Mutation trials on a nanobody against a DUF4242 domain-containing protein

The target was a DUF4242 domain-containing protein from a Dehalococcoidia bacterium.

Target sequence: MGLYKVRRVVGELAQDEVDAAALRSIWCLSDYPNVTWHHSMWDKEAGELICLYEAPNEEIIREHAEAARLPCDEVREVSFIDPQEYLHG

Starting nanobody, numbered sequentially along the chain: QVQLVESGGGSVQAGGSLRLSCAASGVTLRNYNLGWFRQAPGKQREFVAAILSGGGSTYYADSVKGRFTITRDNAKNTMYLQMDSLKPEDTAVYYCNAFREIGYGKYEHYWGQGTQVTVSS

Computed backbone of the complex, before any changes:
């Protein structure tokens, strides 16, 4: 299990197109019980989505992206830093 | 046991209307995000419309905006898709879907078996 950053070059999208893509992604996750989607960041000016997934490996992330018809331009294992862990002592 | 059952499909001339229903049993749809998807022969299943559980926000594929309306009736445990100004391109099997988050990043999904919509020119 690892945490992965997924960069997707999507170009200009309207809000409802992003919402539709999110619904497709969730729909396809029913076939990938060991994959967890945490959040995504949408950089509208760059035309990119940065998505955070927990998954066994990079290959399953690319497989999910193909099934959901989502761009998958970069996949890299990352670590999350949460400020809340520093506020509670 | 959970079941979603679509009804209201059929054949109609271009420009006509149909209303699809998705009735649920074994589950209360109030807390689910609901959607319609469709699949034409030889094509991948595509998103049509969704209605979210919270504020009831609705979302539509560009190809159906202004023509289709998704609604929900929690008292009847049923979702609807009103399809107006139908085109031959709308010909497909229509599937209803219910989903909700059951843990962080984990989703529960239910699918119906589909109802055929055929639009003749």
């Amino acid at each position: 299990m690892g945490l992965y950053k997924v960069r997707r070059v999507v170009g200009e999208l309207a809000q409802d197109e992003v919402d539709a893509a999110a619904l497709r992604s969730i729909w396809c996750l029913s076939d990938y019980p060991n994959v967890t989607w945490h959040h995504s960041m949408w950089d509208k000016e760059a035309g990119e989505l940065i998505c955070l997934y927990e998954a066994p490996n990079e290959e399953i992330i690319r497989e999910h992206a193909e099934a959901a018809r989502l761009p998958c331009d970069e996949v890299r294992e990352v670590s999350f830093i949460d400020p809340q862990e520093y506020l509670h002592g | 046991q959970v079941q979603l059952v679509e009804s209201g499909g059929g054949s109609v001339q271009a420009g006509g209307s149909l209303r699809l229903s998705c009735a649920a049993s074994g589950v209360t749809l109030r807390n689910y995000n609901l959607g319609w998807f469709r699949q034409a022969p030889g094509k991948q299943r595509e998103f049509v419309a969704a209605i979210l559980s919270g504020g009831g926000s609705t979302y539509y594929a560009d190809s159906v905006k202004g023509r289709f309306t998704i609604t929900r009736d929690n008292a009847k445990n049923t979702m609807y898709l009103q399809m107006d100004s139908l085109k031959p391109e709308d010909t497909a099997v229509y599937y209803c879907n219910a989903f909700r988050e059951i843990g962080y990043g984990k989703y529960e999904h239910y699918w119906g078996q589909g109802t055929q919509v055929t639009v003749s020119s």

All structures and binding changes described here came from computational predictions for each variant, and none was measured.

Trial 1 made Y104N in CDR3 of the starting design, the first baseline. Our calculations indicated that it disfavored complex formation. Y104 had hydrogen-bonded to the target's H38 and H39 and rested against H38, on a strand. Asparagine can also form hydrogen bonds, but it is shorter and has no ring, so it may have fallen short of the histidines. The variant could not be placed reliably on the target, and the baseline was kept.

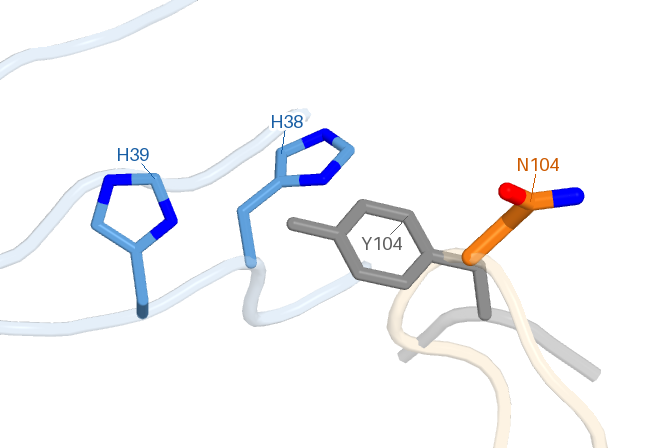
Y104N beside target H38 and H39, with the old side chain in gray, the new one in orange and the target's residues in blue. Only one of the repeated predictions is pictured each time, with dashes for its possible hydrogen bonds; the discussion ignores those that don't recur across predictions.

Trial 2 combined A50S in CDR2 with G105S in CDR3. The pair was likely a setback. A50 had only grazed the target's L23, and G105 had lain at the fringe of its T36 and W37. Each mutation added a hydroxyl group, but with no dependable model of the complex, the contacts could not explain the loss or assign it to either serine. Neither was kept.

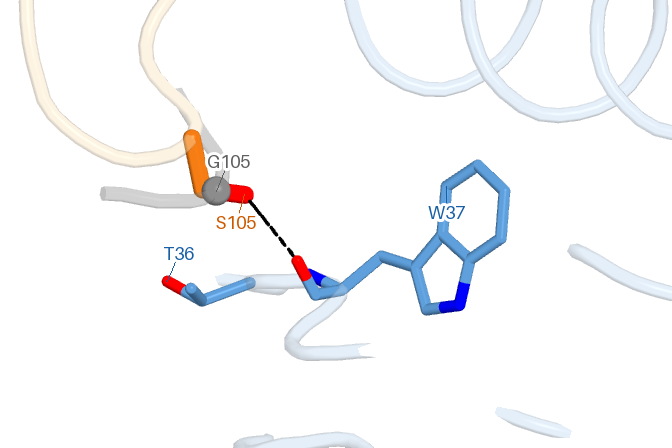
G105S near target T36 and W37.

Trial 3 paired Y59N in CDR2 with Y104N. The prediction for the two was that binding went down. Y59 had leaned against D16 and D19 on a target helix, so this variant gave up an aromatic ring there as well as at H38. Its position on the target was uncertain. Since Y104N had already been unfavorable alone, the effect of Y59N remained unknown, and the baseline stayed.

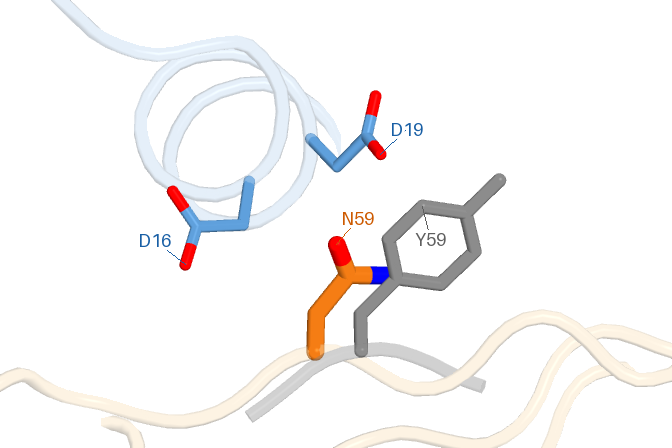
Y59N near target D16 and D19.

Trial 4 changed neighboring CDR3 residues with Y104V and G105R. The calculations indicated that they worked against complex formation. Valine could not supply the tyrosine's hydrogen bonds to target H38 and H39, while arginine put a long, charged side chain where glycine had skimmed target T36 and W37. Either might have disturbed the loop, but no trustworthy arrangement emerged to show how. Both were dropped.

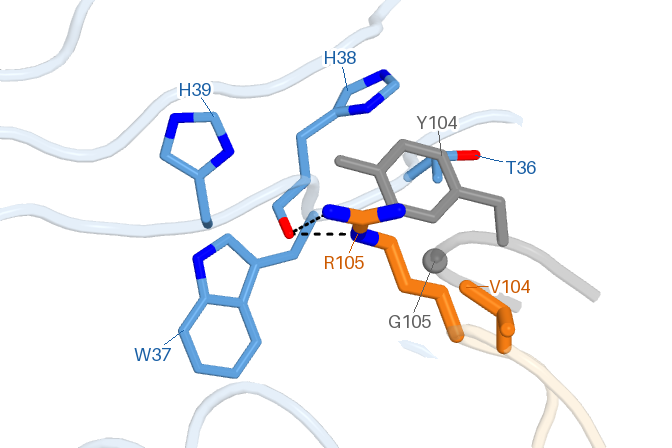
G105R and Y104V beside target T36, W37, H38 and H39.

Trial 5 made A50W in CDR2 and H109M in CDR3. This was likely a step backward. H109 had hydrogen-bonded to the backbone of target I26 and sat against I26, W27 and S30. Methionine offered neither a ring nor that hydrogen bond, and tryptophan added considerable bulk near target L23. Lost contact and crowding were both plausible, but the complex was too uncertain to tell them apart. The baseline was unchanged.

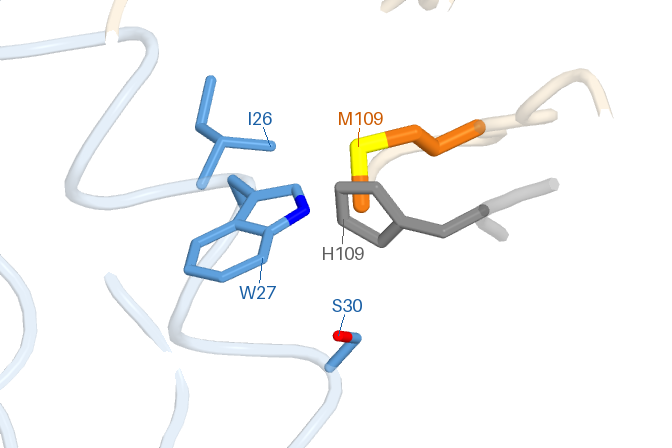
H109M beside target I26, W27 and S30.

Trial 6 introduced N97T and A98F at the base of CDR3. The call for this pair was that predicted binding went up. N97 had only brushed the target's W27, whereas T97 lay against it and formed a hydrogen bond. Threonine has both a methyl and a hydroxyl group, which plausibly suited a large ring bearing a polar NH. F98 made marginal contact with W27, where A98 had made no steady contact at all. Elsewhere, Y104 lost its bond to target H39, and H109 no longer rested on target I26. The contacts pointed toward T97, but the mutations were not tested separately. Both entered the baseline.

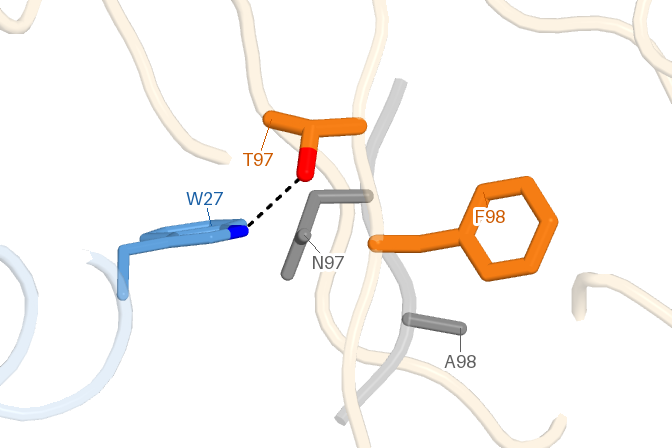
N97T and A98F beside target W27.

Trial 7 made the single CDR3 mutation Y107L. Our calculations indicated that it strongly disfavored complex formation. Y107 had covered the target's I26 and L29, a hydrophobic patch on the helix. Leucine is hydrophobic too, yet the variant found no reliable placement, suggesting that the site needed the reach or flat face of the tyrosine. Y107 was retained.

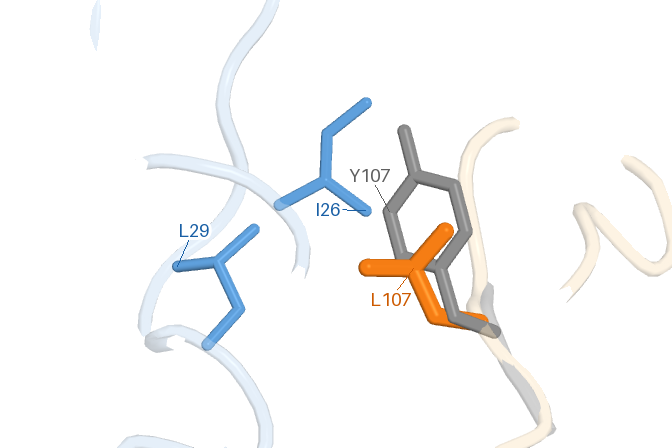
Y107L near target I26 and L29, with the variant laid onto the earlier design's pose.

Trial 8 made H109F alone. It was likely a large improvement. In the baseline, H109 had hydrogen-bonded to the backbone of target I26 and touched W27 and S30. F109 gave up the bond but nestled against I26, W27, L29 and S30, while the binder's F99 lost its contact with target L23. On this mostly hydrophobic stretch of helix, a larger nonpolar ring was apparently worth more than the hydrogen bond. F109 joined T97 and F98 in the baseline.

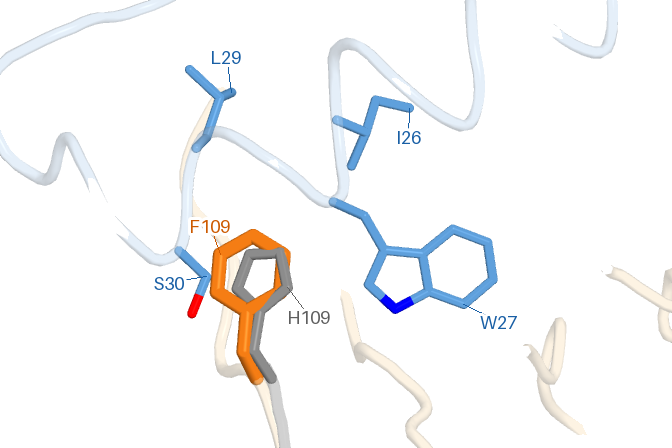
H109F among target I26, W27, L29 and S30.

Trial 9 combined L34Y in CDR1 with Y59F. Here the prediction was that binding went down. By now Y59 lay along target D16, D19, A20 and L23 and hydrogen-bonded to D19. F59 covered the same residues but lacked the hydroxyl for that bond. Binder position 34 only grazed target W27 with either side chain. The missing bond was the visible explanation, although L34Y could have contributed by altering the nanobody itself. Neither was adopted.

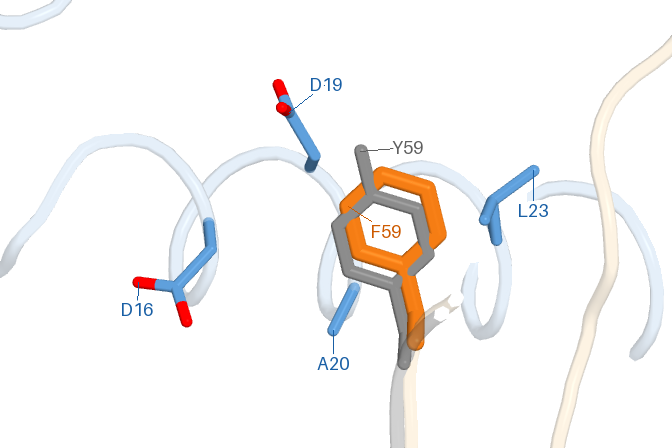
Y59F along target D16, D19, A20 and L23.

Trial 10 replaced CDR3 tyrosines with Y104Q and Y107Q. The calculations indicated that the pair greatly disfavored the complex. Q104 lost both the hydrogen bond and the close fit with target H38, retaining only a faint contact with T36. Q107 still met target I26 but no longer L29. Flexible, polar glutamines seemed poor substitutes for the rings. F99 regained target L23 and the binder's K106 bonded to the backbone of target P33, evidently without making up the loss. The baseline stood.

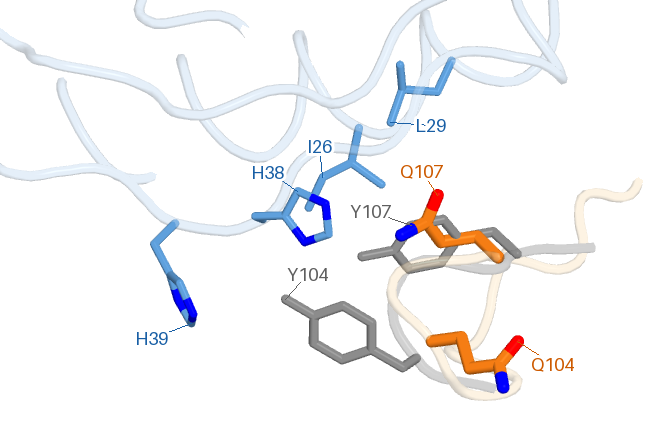
Y107Q and Y104Q with target I26, L29, H38 and H39.

Trial 11 made Y59E and F98Y. Together they were likely a major setback. E59 kept a close fit only with target A20, lost the hydrogen bond to D19, and brought a negative charge near D16. Repulsion from this acidic part of the helix was a reasonable inference, on top of the missing ring. Y98, like F98, scarcely reached target W27. The binder's N33 and F99 picked up contact with target L23, but the variant was set aside.

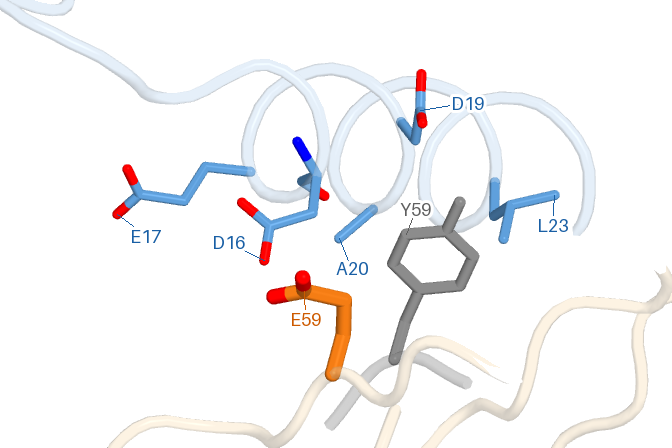
Y59E near target D16, E17, D19, A20 and L23.

Trial 12 made T97I and F98N. The call was that predicted binding fell sharply. I97 still lay against target W27 but could not hydrogen-bond to it, and N98 remained peripheral. The changes spread further: Y59 lost target D16 and its bond to D19, framework W111 lost target W27, and the binder's D62 came near the like-charged target E17. F47 gained contact with W27 and F99 with L23. The threonine hydroxyl may have helped seat the binder, though F98N could have shared the blame. Both were discarded.

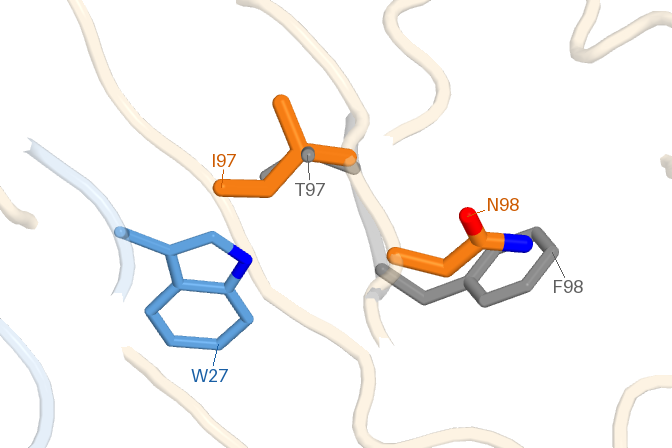
T97I and F98N beside target W27.

Trial 13 paired L34R with Y104M. Our calculations indicated that they disfavored complex formation. M104 lost the tyrosine's hold on target H38 and only skimmed T36, much as glutamine had. R34, like the leucine before it, hardly touched target W27. The binder's K65 formed a salt bridge with target D16 and F99 reached L23, but D62 again approached target E17. The result fitted a need for tyrosine at 104 without isolating it, and the baseline was kept.

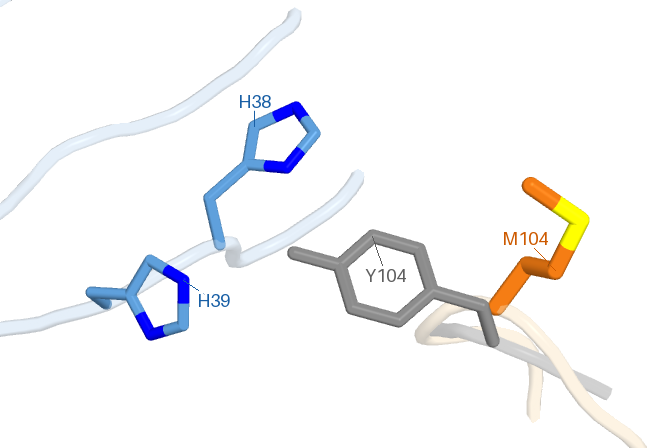
Y104M near target H38 and H39.

Trial 14 combined Y59V with G105F. This was likely a substantial setback. V59 touched target D16 and A20 but no longer D19 or L23. F105 settled on target T36 and H38, which glycine had not done, while Y104 lost both its bond and its contact with H38. The new ring may simply have displaced its neighbor. N33 and F99 gained target L23, but both tyrosine sites had been disrupted, and neither mutation was carried forward.

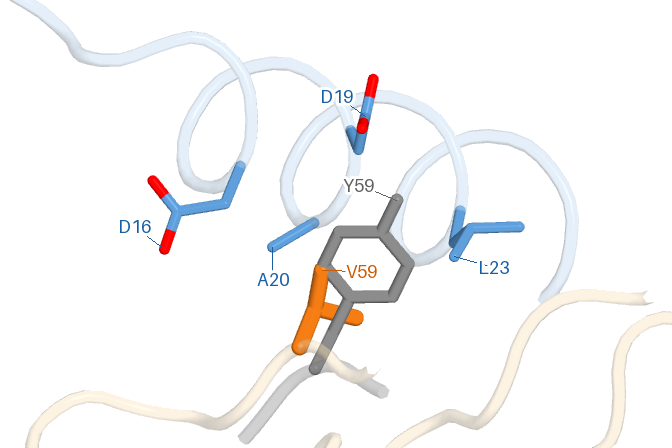
Y59V along target D16, D19, A20 and L23.

Trial 15 tested Y107T alone. The prediction was that binding dropped steeply. The short threonine left target I26 and L29 and made no lasting contact with the target. Y104, though unchanged, also lost its hydrogen bond and contact with target H38. This suggested that Y107 both covered the hydrophobic patch and helped hold CDR3 in position against the strand. The tyrosine stayed.

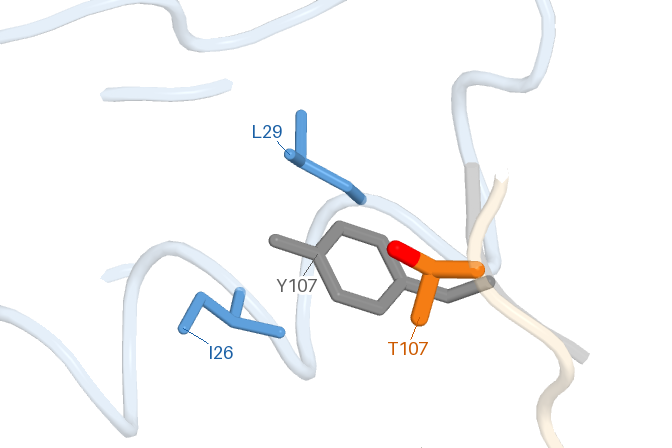
Y107T near target I26 and L29.

Trial 16 made R30S in the binder's CDR1 and reverted position 98 with F98A. The calculations indicated that the pair was about neutral toward complex formation. Binder position 30 had no steady target contact before or after, and A98 grazed target W27 as F98 had. F99 regained target L23. Unless the mutations offset each other, the ring at 98 was dispensable, which hinted that T97 had mattered more in trial 6. The baseline kept R30 and F98.

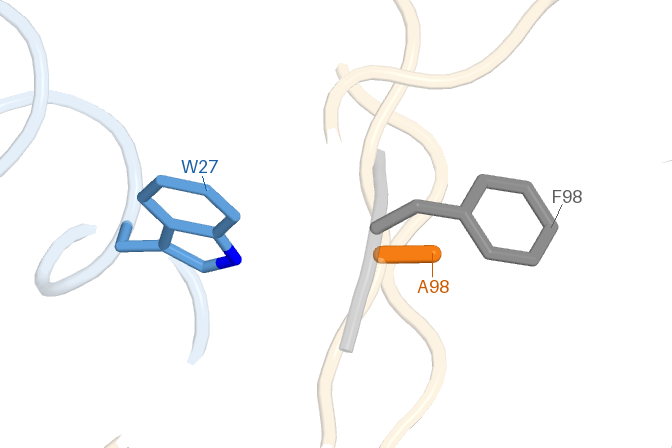
F98A near target W27.

Trial 17 combined L52R in CDR2 with G105S. The pair was likely an improvement. S105 hydrogen-bonded to the backbone of target W37, where glycine had only brushed T36, and it was small enough to leave Y104 on H38. R52 largely gave up the leucine's contact with target L23, while F99 regained that residue. The new bond was a plausible source of the gain, but G105S had also been in the unfavorable pair of trial 2, with a different partner and baseline, so it could not be credited alone. Both mutations were kept.

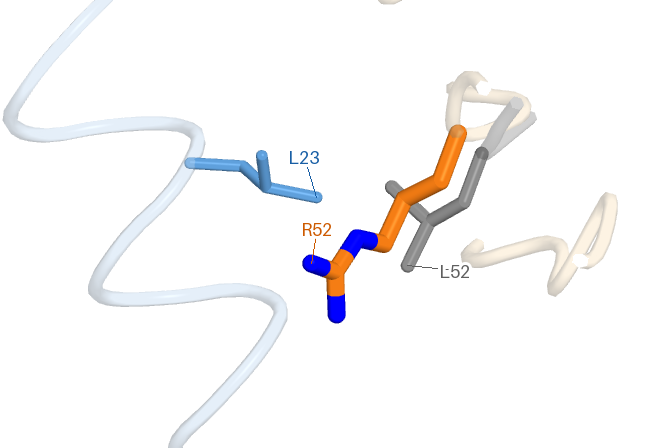
L52R beside target L23.

The best design carried L52R, N97T, A98F, G105S and H109F. It was predicted to bind far better than the start, and its interface was modelled with confidence.

Final sequence: QVQLVESGGGSVQAGGSLRLSCAASGVTLRNYNLGWFRQAPGKQREFVAAIRSGGGSTYYADSVKGRFTITRDNAKNTMYLQMDSLKPEDTAVYYCTFFREIGYSKYEFYWGQGTQVTVSS

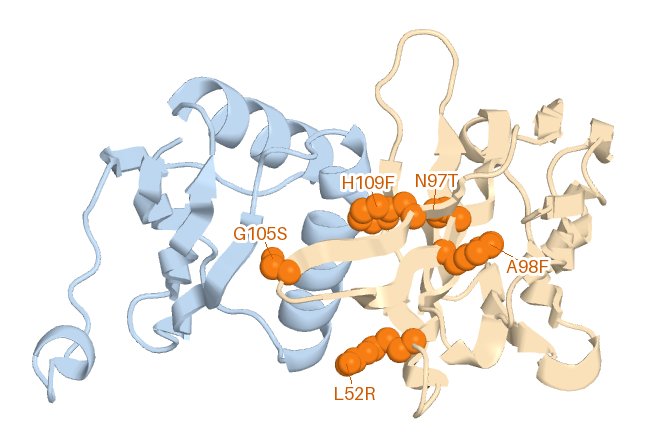
The whole final complex, with the target in pale blue, the binder in pale orange and the side chains that differ from the start as orange spheres.

Overall, the predictions favored covering the target's helical face at L23, I26, W27 and L29 with aromatic side chains. Target W27 was central, surrounded by the binder's F37, A50, T97, F99, F109 and W111. The clearest evidence was for phenylalanine over histidine at binder position 109, and for tyrosine over leucine or threonine at 107. At 97, the favored residue was threonine, which could both lie against W27 and hydrogen-bond to it.

Around that core, the predictions favored well-placed hydrogen bonds: Y59 to target D19, Y104 to target H38, and a small serine at 105 to the backbone of target W37. The framework added a salt bridge from R45 to target D31, a hydrogen bond from W111 to target S30, and contact between F47 and target R24. Binder positions 30 and 98 appeared to matter little in the one pairing that was neutral.

The changes to avoid, by these predictions, were smaller or nonaromatic replacements for the tyrosines at 59, 104 and 107. With less certainty, because they came in paired mutations, the same went for losing the hydroxyl at 59 or 97, placing an acidic side chain near target D16 and D19, and adding bulk at 105.